The target was a UPF0033 domain-containing protein from Bacillota.

Target sequence: MEIDVRGLSCPIPVIRTKAAVEKGEKSLLIMGDTEVARENVAKYLKGAGFSIVDNGVENGVWCIKAEK

Starting minibinder sequence: SSSEKKAIETVRKQLEAFAKFIEELIQELDNQNSPEEIKELEELIIYLYKDLVQEIRELIKDPELREQFIREVEKYKEEALRKIRRKA

Backbone model:
């Protein structure tokens, strides 16, 4: 499942990520544009039992790939 | 001012979203989390708190209103940490 949280303020990026996890999604791709959101989304996913498969930045857009 | 009114509205929405997130997170902690996962969630709450406080200090110029918002965020953070630590 792909989730776009660009332009969203704290804590909305984490909330959108949590909503996807609650639906039972086991594979997530999250895109954002602030380092704060990147860090918080990654910590939530680790706390929810996901492994961070990829975590990178390209052209000011970060992308996290996570699997459970 | 119009700019400050928008900043107040932004902060109120962030506080409401944070409070709702905390309530939902606490409800879900019992059955699925290892000690390591609980530690990550505890750190998340602390980081979200610090980020919100920083934004409140940057956006809200009125010292009394600013402190009121910060105390409200701190109240939710403290309640969350208390409940998480009881489950750990």
């Amino acid at each position: 499942m792909e989730i776009d949280v660009r332009g969203l303020s704290c804590p909305i990026p984490v909330i959108r990520t949590k909503a996807a996890v609650e639906k039972g999604e086991k594979s997530l791709l999250i895109m954002g544009d602030t380092e704060v959101a990147r860090e918080n989304v990654a910590k939530y996913l680790k706390g929810a039992g996901f492994s961070i498969v990829d975590n990178g930045v390209e052209n000011g857009v970060w992308c996290i790939k996570a699997e459970k | 001012s119009s700019s400050e009114k928008k900043a107040i509205e932004t902060v109120r929405k962030q506080l409401e979203a944070f409070a709702k997130f905390i309530e939902e997170l606490i409800q879900e902690l019992d059955n699925q989390n290892s000690p390591e996962e609980i530690k990550e969630l505890e750190e998340l709450i602390i980081y979200l708190y610090k980020d919100l406080v920083q934004e409140i200090r940057e956006l809200i110029k009125d010292p009394e209103l600013r402190e009121q918002f910060i105390r409200e965020v701190e109240k939710y953070k403290e309640e969350a940490l208390r409940k998480i630590r009881r489950k750990a």

All structures and binding effects described here were computed rather than measured.

The first candidate, Y47A with L48W, was predicted to bind more weakly than the starting design, which served as the initial reference. On the binder's second helix, Tyr47 had rested against target Lys43, and Leu48 against target Pro11 and Asn40. The candidate could not be placed reliably on the target. Lost aromatic contact or crowding by tryptophan could have been responsible.

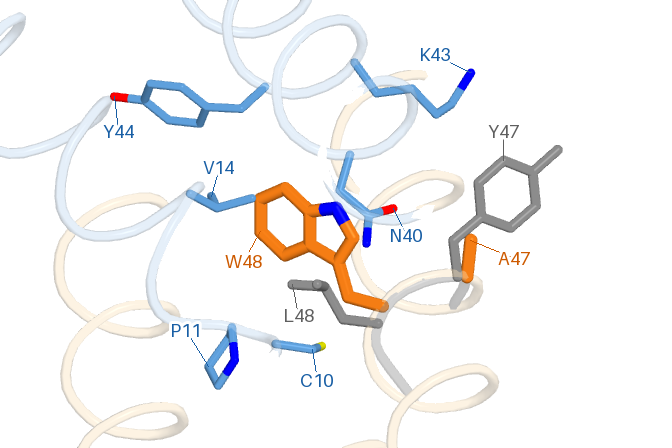
Y47A and L48W laid onto the earlier design's pose near target Pro11, Asn40 and Lys43, with old side chains gray, new ones orange and target residues blue. Here and below, any dashes link polar atoms that lie close in one sampled model; the text goes by what most predictions agree on, which may be fewer bonds.

L48I was evaluated alone, and this binder was predicted to bind more strongly than the reference. Isoleucine kept the contact with target Pro11 and exchanged target Asn40 for Cys10. Its branch close to the backbone may have suited this nonpolar stretch of target loop while adding no bulk. The candidate became the reference.

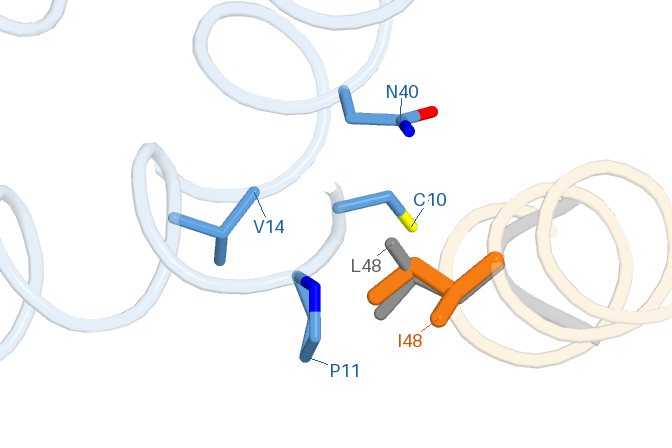
L48I with target Cys10, Pro11, Val14 and Asn40.

After Y47N and I48L, predicted binding improved, and both edits were carried forward. Binder Asn47 hydrogen-bonded to target Glu39, replacing the tyrosine's contact with target Lys43. The restored Leu48 only grazed target Cys10, Pro11 and Asn40. Elsewhere, binder Phe18 gained contact with target Cys10 and Pro11, while binder Leu44 left target Val14 and binder Leu52 left target Cys10. The candidate differed from the start only by Y47N, suggesting that a short amide suited this polar face of the target helix.

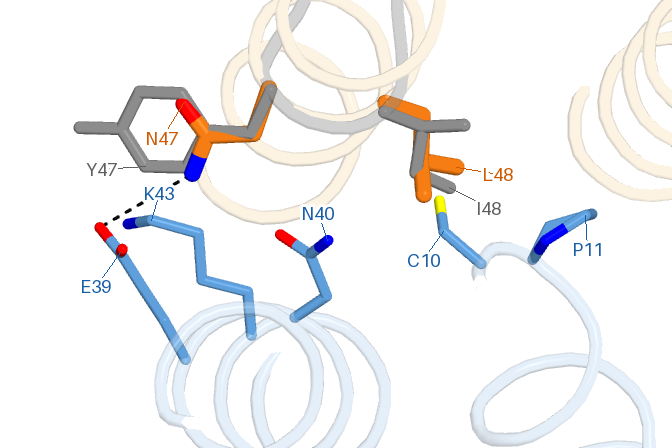
Y47N and I48L with target Cys10, Pro11, Glu39, Asn40 and Lys43.

Modeled binding of the target after F18L and L48F deteriorated sharply, and the reference was kept. Phe18, on the binder's first helix, had covered target Cys10 and Pro11, which binder Leu48 approached from the second. Moving the aromatic ring between these positions left no dependable model of the complex. The two sites were apparently not interchangeable, although neither edit could be blamed individually.

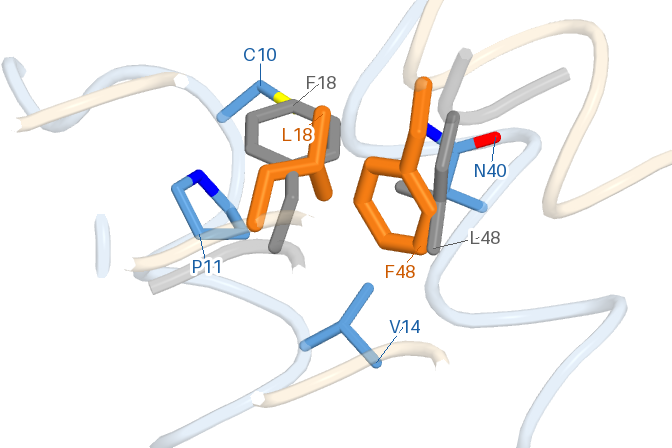
F18L and L48F with target Cys10, Pro11, Val14 and Asn40.

Introducing A17W into the binder greatly decreased its predicted affinity, and the edit was dropped. Ala17, on the first helix, lay near target Pro11 but made no consistent contact in the reference. With tryptophan, no convincing bound arrangement emerged. The broad, rigid indole was probably too large for the available space.

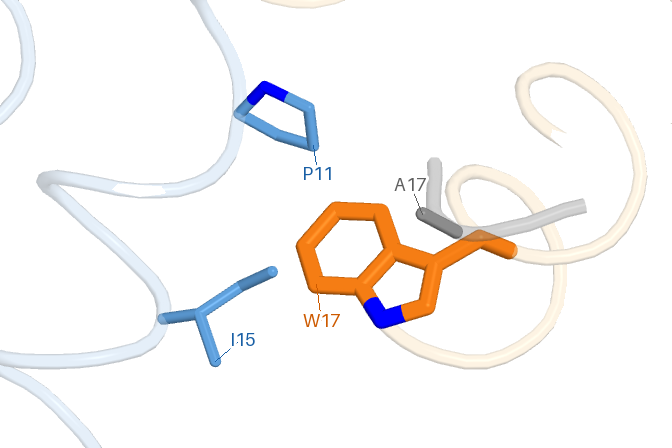
A17W with target Pro11 and Ile15.

The modeled complex suggested that E28D tightened binding, and this candidate became the reference. Like the glutamate before it, Asp28 on the first helix formed a salt bridge with target Lys18 while lying near the like-charged target Glu22. Contacts shifted elsewhere: binder Leu48 reached target Val14 and binder Leu52 regained target Cys10, whereas binder Phe18 left target Cys10 and Pro11 and binder Leu25 left target Lys18. The unchanged charge pairing did not explain the gain.

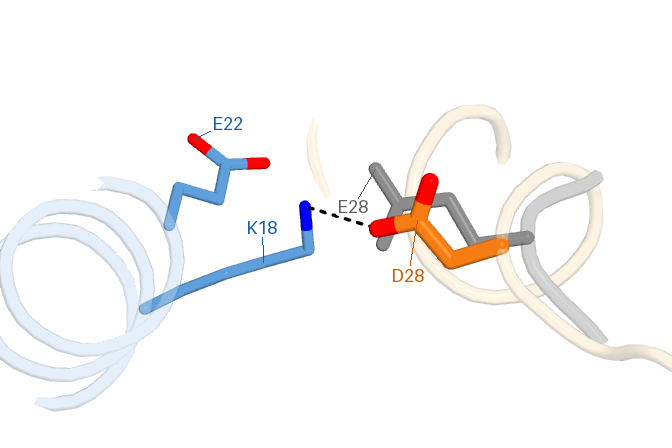
E28D with target Lys18 and Glu22.

Compared with the reference, L44A was predicted to bind far more weakly and was discarded. Leu44, on the binder's second helix, had nestled against target Asn40 and Tyr44. With alanine, the binder's position on the target became uncertain. A lone methyl group presumably left a gap in the middle of the interface, where leucine had supplied nonpolar bulk.

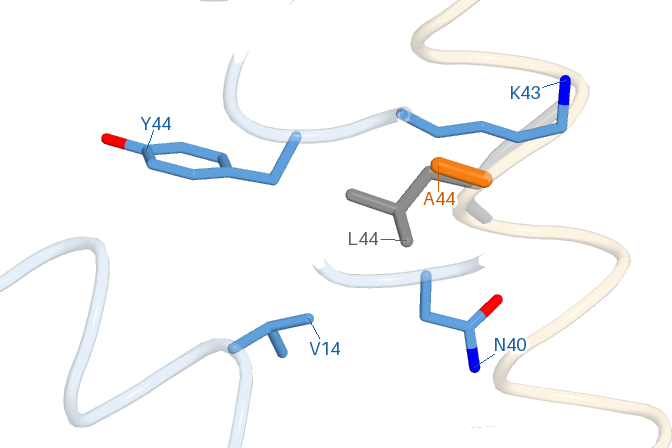
L44A laid onto the earlier design's pose, with target Val14, Asn40, Lys43 and Tyr44.

K13E was evaluated next and was predicted to bind about as strongly as the reference, which was retained. Neither lysine nor glutamate at this position on the first helix engaged the target persistently. The charge reversal was probably tolerated because the side chain lay outside the interface.

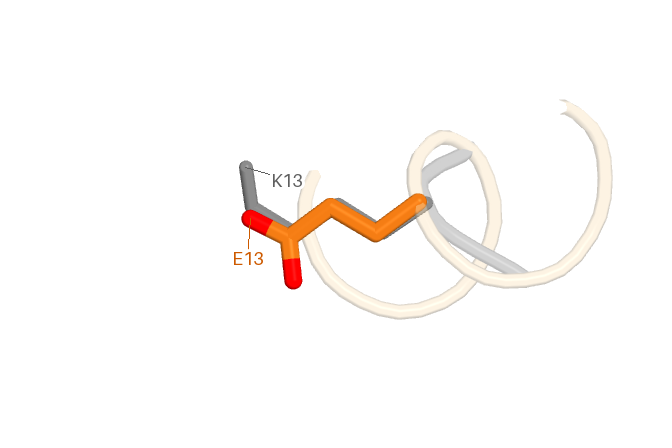
K13E, with no target residue close enough to be drawn.

Following A17L, computed binding improved, and the edit was adopted. Binder Ala17 had by then touched only target Pro11, whereas leucine reached Ile15 as well. Binder Phe18 returned to target Cys10 and Pro11, and binder Leu25 to target Lys18. Binder Glu24 was no longer close to the like-charged target Glu22, while binder Leu48 lost target Val14 and Asn40. Leucine appeared long enough to span this hydrophobic patch, yet slimmer and more adaptable than the tryptophan tried earlier.

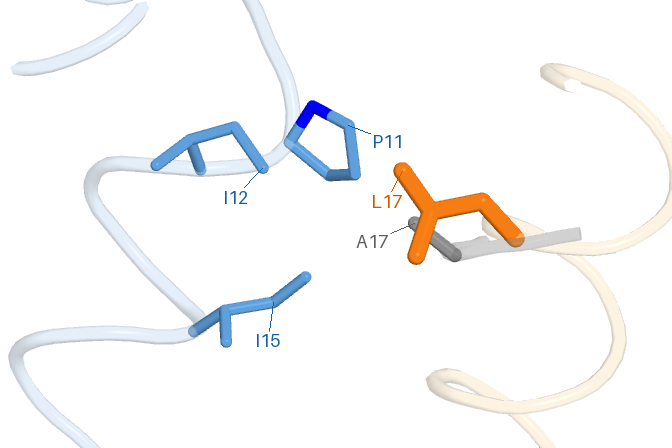
A17L with target Pro11, Ile12 and Ile15.

With E40L, predicted binding of the target deteriorated substantially, so the reference stood. Glu40, on the binder's second helix, had formed a salt bridge with target Lys43 and leaned against target Lys46. Leucine touched both lysines and target Gly47, and binder Leu44 gained contact with target Lys43. However, the salt bridge was gone, as were the hydrogen bonds from binder Asn47 to target Glu39 and Asn40. Nonpolar contact seemed a poor substitute for a carboxylate beside these positive charges.

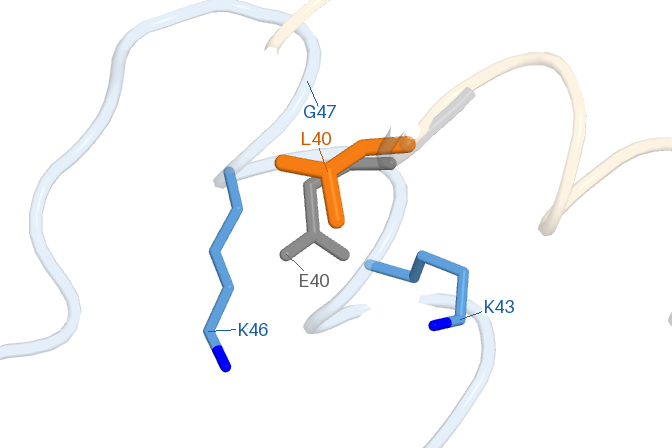
E40L with target Lys43, Lys46 and Gly47.

Introducing F21L markedly lowered the binder's predicted affinity, and the edit was not kept. Phe21, on the first helix, had lain across target Val14, Ile15 and Lys18. The candidate adopted a different pose, in which Leu21 met target Val14, Asn40, Lys43 and Tyr44. This shift suggested that the broad ring helped hold the binder in register and that hydrophobicity alone was insufficient.

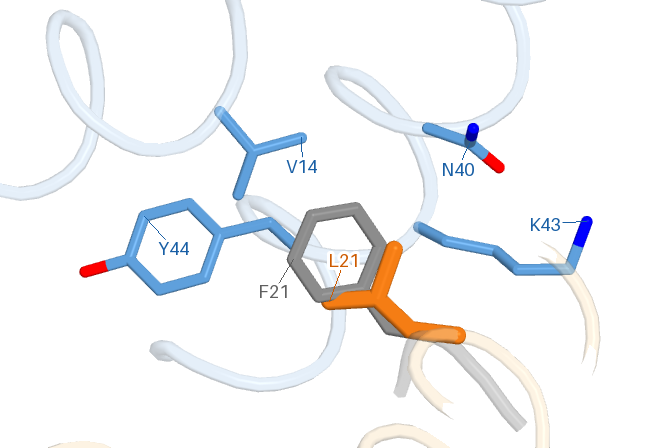
F21L with the old binder laid onto the new pose, showing target Val14, Asn40, Lys43 and Tyr44.

Modeling indicated that L17I with L25F, both on the first helix, loosened binding considerably, and neither edit was retained. Binder Ile17 kept target Pro11 but no longer reached Ile15, while binder Phe25 met the same target Lys18 and Tyr44 as leucine had. Binder Leu44 and Leu48 gained contacts, but binder Asn47 lost its hydrogen bond to target Asn40. The shorter reach at position 17 or the added bulk at position 25 could have contributed.

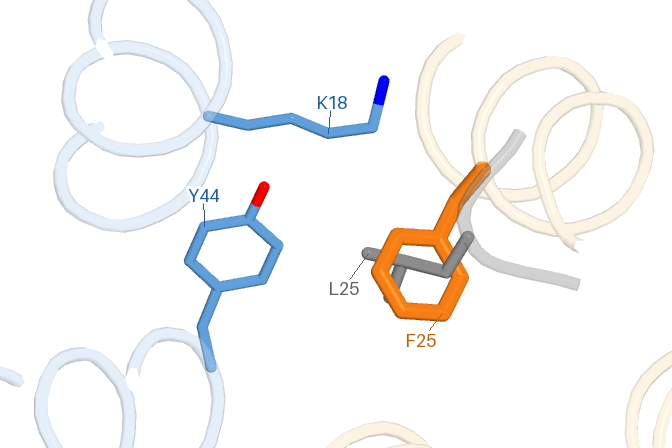
L25F with target Lys18 and Tyr44.

Relative to the reference, Q32R was weaker in the predictions and was set aside. Gln32, in a binder loop, had made no lasting target contact. Arginine hydrogen-bonded to the backbone of target Gly47 and touched target Ala48. Binder Phe21, Glu24 and Leu44 also gained contacts, but binder Leu25 left target Lys18 and binder Asn47 lost its bond to target Glu39. The new peripheral bond may have come at the expense of more useful interactions.

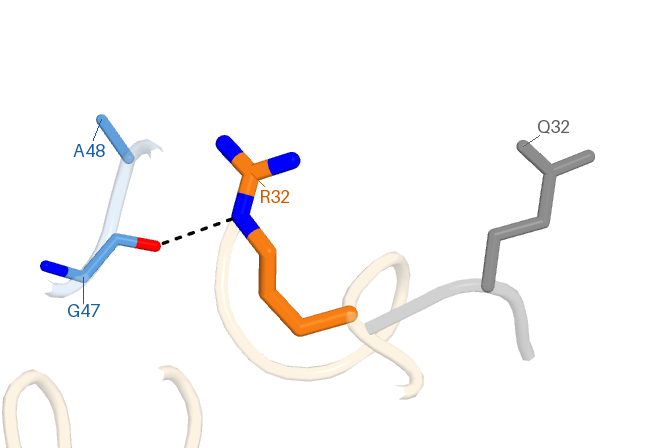
Q32R with the old binder laid onto the new pose, showing target Gly47 and Ala48.

The reversion D28E was evaluated, and this binder was expected to bind about as strongly as the reference, so Asp28 stayed. Glutamate preserved the salt bridge to target Lys18 and the proximity to target Glu22, and binder Glu24 also paired with that lysine. The earlier advantage of aspartate was not evident with Leu17 present, suggesting that it depended on the surrounding sequence.

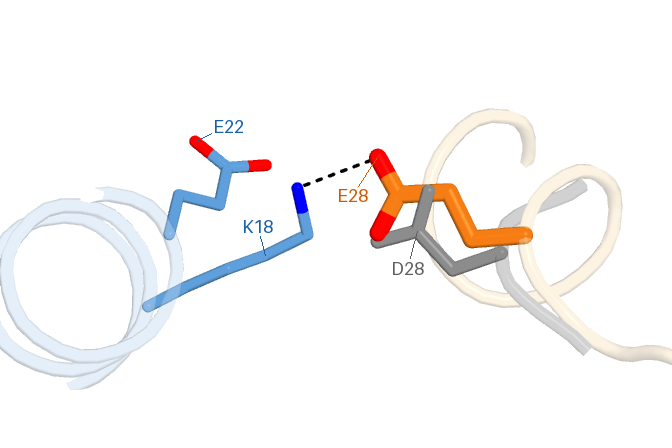
D28E with target Lys18 and Glu22.

After F21Q, predicted binding was greatly reduced, and the reference was unchanged. Binder Phe21 had covered target Val14, Ile15 and Lys18, whereas the glutamine candidate yielded no trustworthy pose. A polar amide was probably ill suited to a surface formed by aliphatic residues and the hydrocarbon portion of a lysine. Together with F21L, this pointed to a need for both size and nonpolar character.

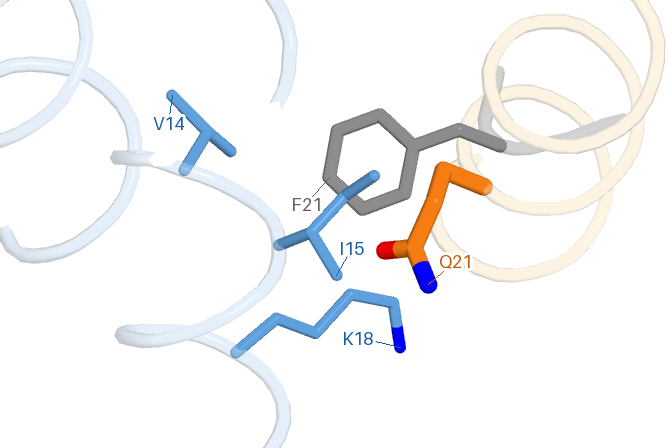
F21Q with target Val14, Ile15 and Lys18.

Computed binding of the target after L17A and E37Q deteriorated severely, and the pair was rejected. Binder Ala17 did not maintain leucine's contacts with target Pro11 and Ile15. Gln37, on the second helix, lay against target Gly47 just as glutamate had, and binder Leu44 gained target Val14. Uncovering the hydrophobic patch was the likelier cause, although this candidate alone could not separate the edits.

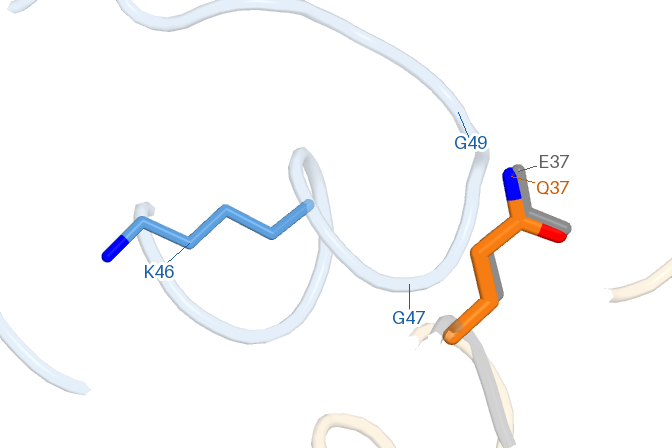
E37Q with target Lys46, Gly47 and Gly49.

Introducing E37Q by itself left the binder's predicted affinity essentially unchanged, and the reference was retained. Both side chains touched target Gly47, a contact that apparently did not require a negative charge. This result implicated L17A in the preceding loss, in agreement with the earlier gain from A17L.

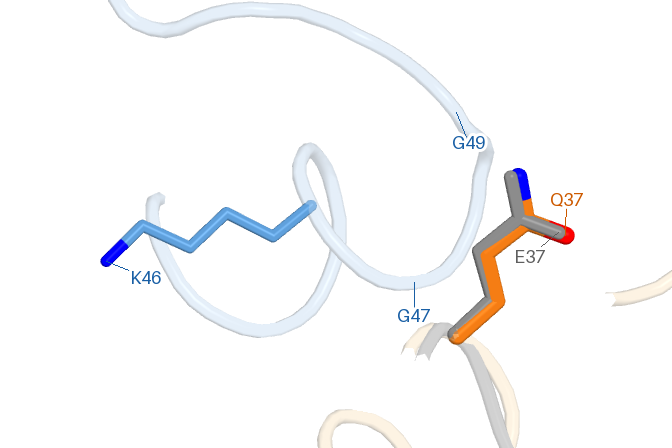
E37Q alone with target Lys46, Gly47 and Gly49.

The best design overall carried A17L, E28D and Y47N. It was predicted to bind far more strongly than the starting design, and its interface was modeled with confidence.

Final sequence: SSSEKKAIETVRKQLELFAKFIEELIQDLDNQNSPEEIKELEELIINLYKDLVQEIRELIKDPELREQFIREVEKYKEEALRKIRRKA

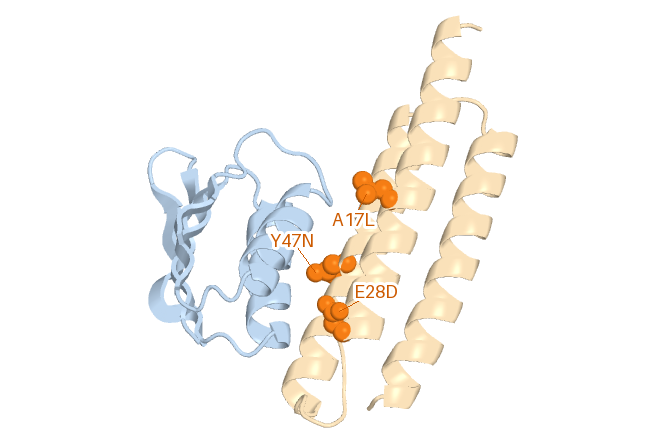
The whole final complex, with the target pale blue, the binder pale orange and the side chains that differ from the start shown as orange spheres.

The predictions favored a binder with closely fitted hydrophobic side chains at the center of the interface. On the first helix, these were leucine at position 17, spanning target Pro11 and Ile15, and phenylalanine at position 21, covering target Val14, Ile15 and Lys18. On the second, Leu44 lay against target Asn40 and Tyr44. Binder Phe18 over target Cys10 and Pro11, and binder Leu25 and Leu41 beside target Tyr44, extended this surface but were not tested individually.

Around that center, the predictions favored complementary polar groups: an acid at binder position 40 for target Lys43, and asparagine at position 47 for target Glu39 and Asn40. Either acid at binder position 28 paired with target Lys18. Binder Glu43 also paired with target Lys43, and binder Asp51 hydrogen-bonded to target Asn40, though neither was varied. Binder positions 13 and 37 tolerated the charge changes tried.

The predictions disfavored shrinking binder Leu17, Phe21 or Leu44, making position 21 polar, placing tryptophan at position 17, replacing Glu40 with leucine, and adding arginine at loop position 32. Aromatic residues at binder positions 25 and 48 also appeared only in candidates predicted to be weaker, but always alongside another edit, so the case against them was less certain.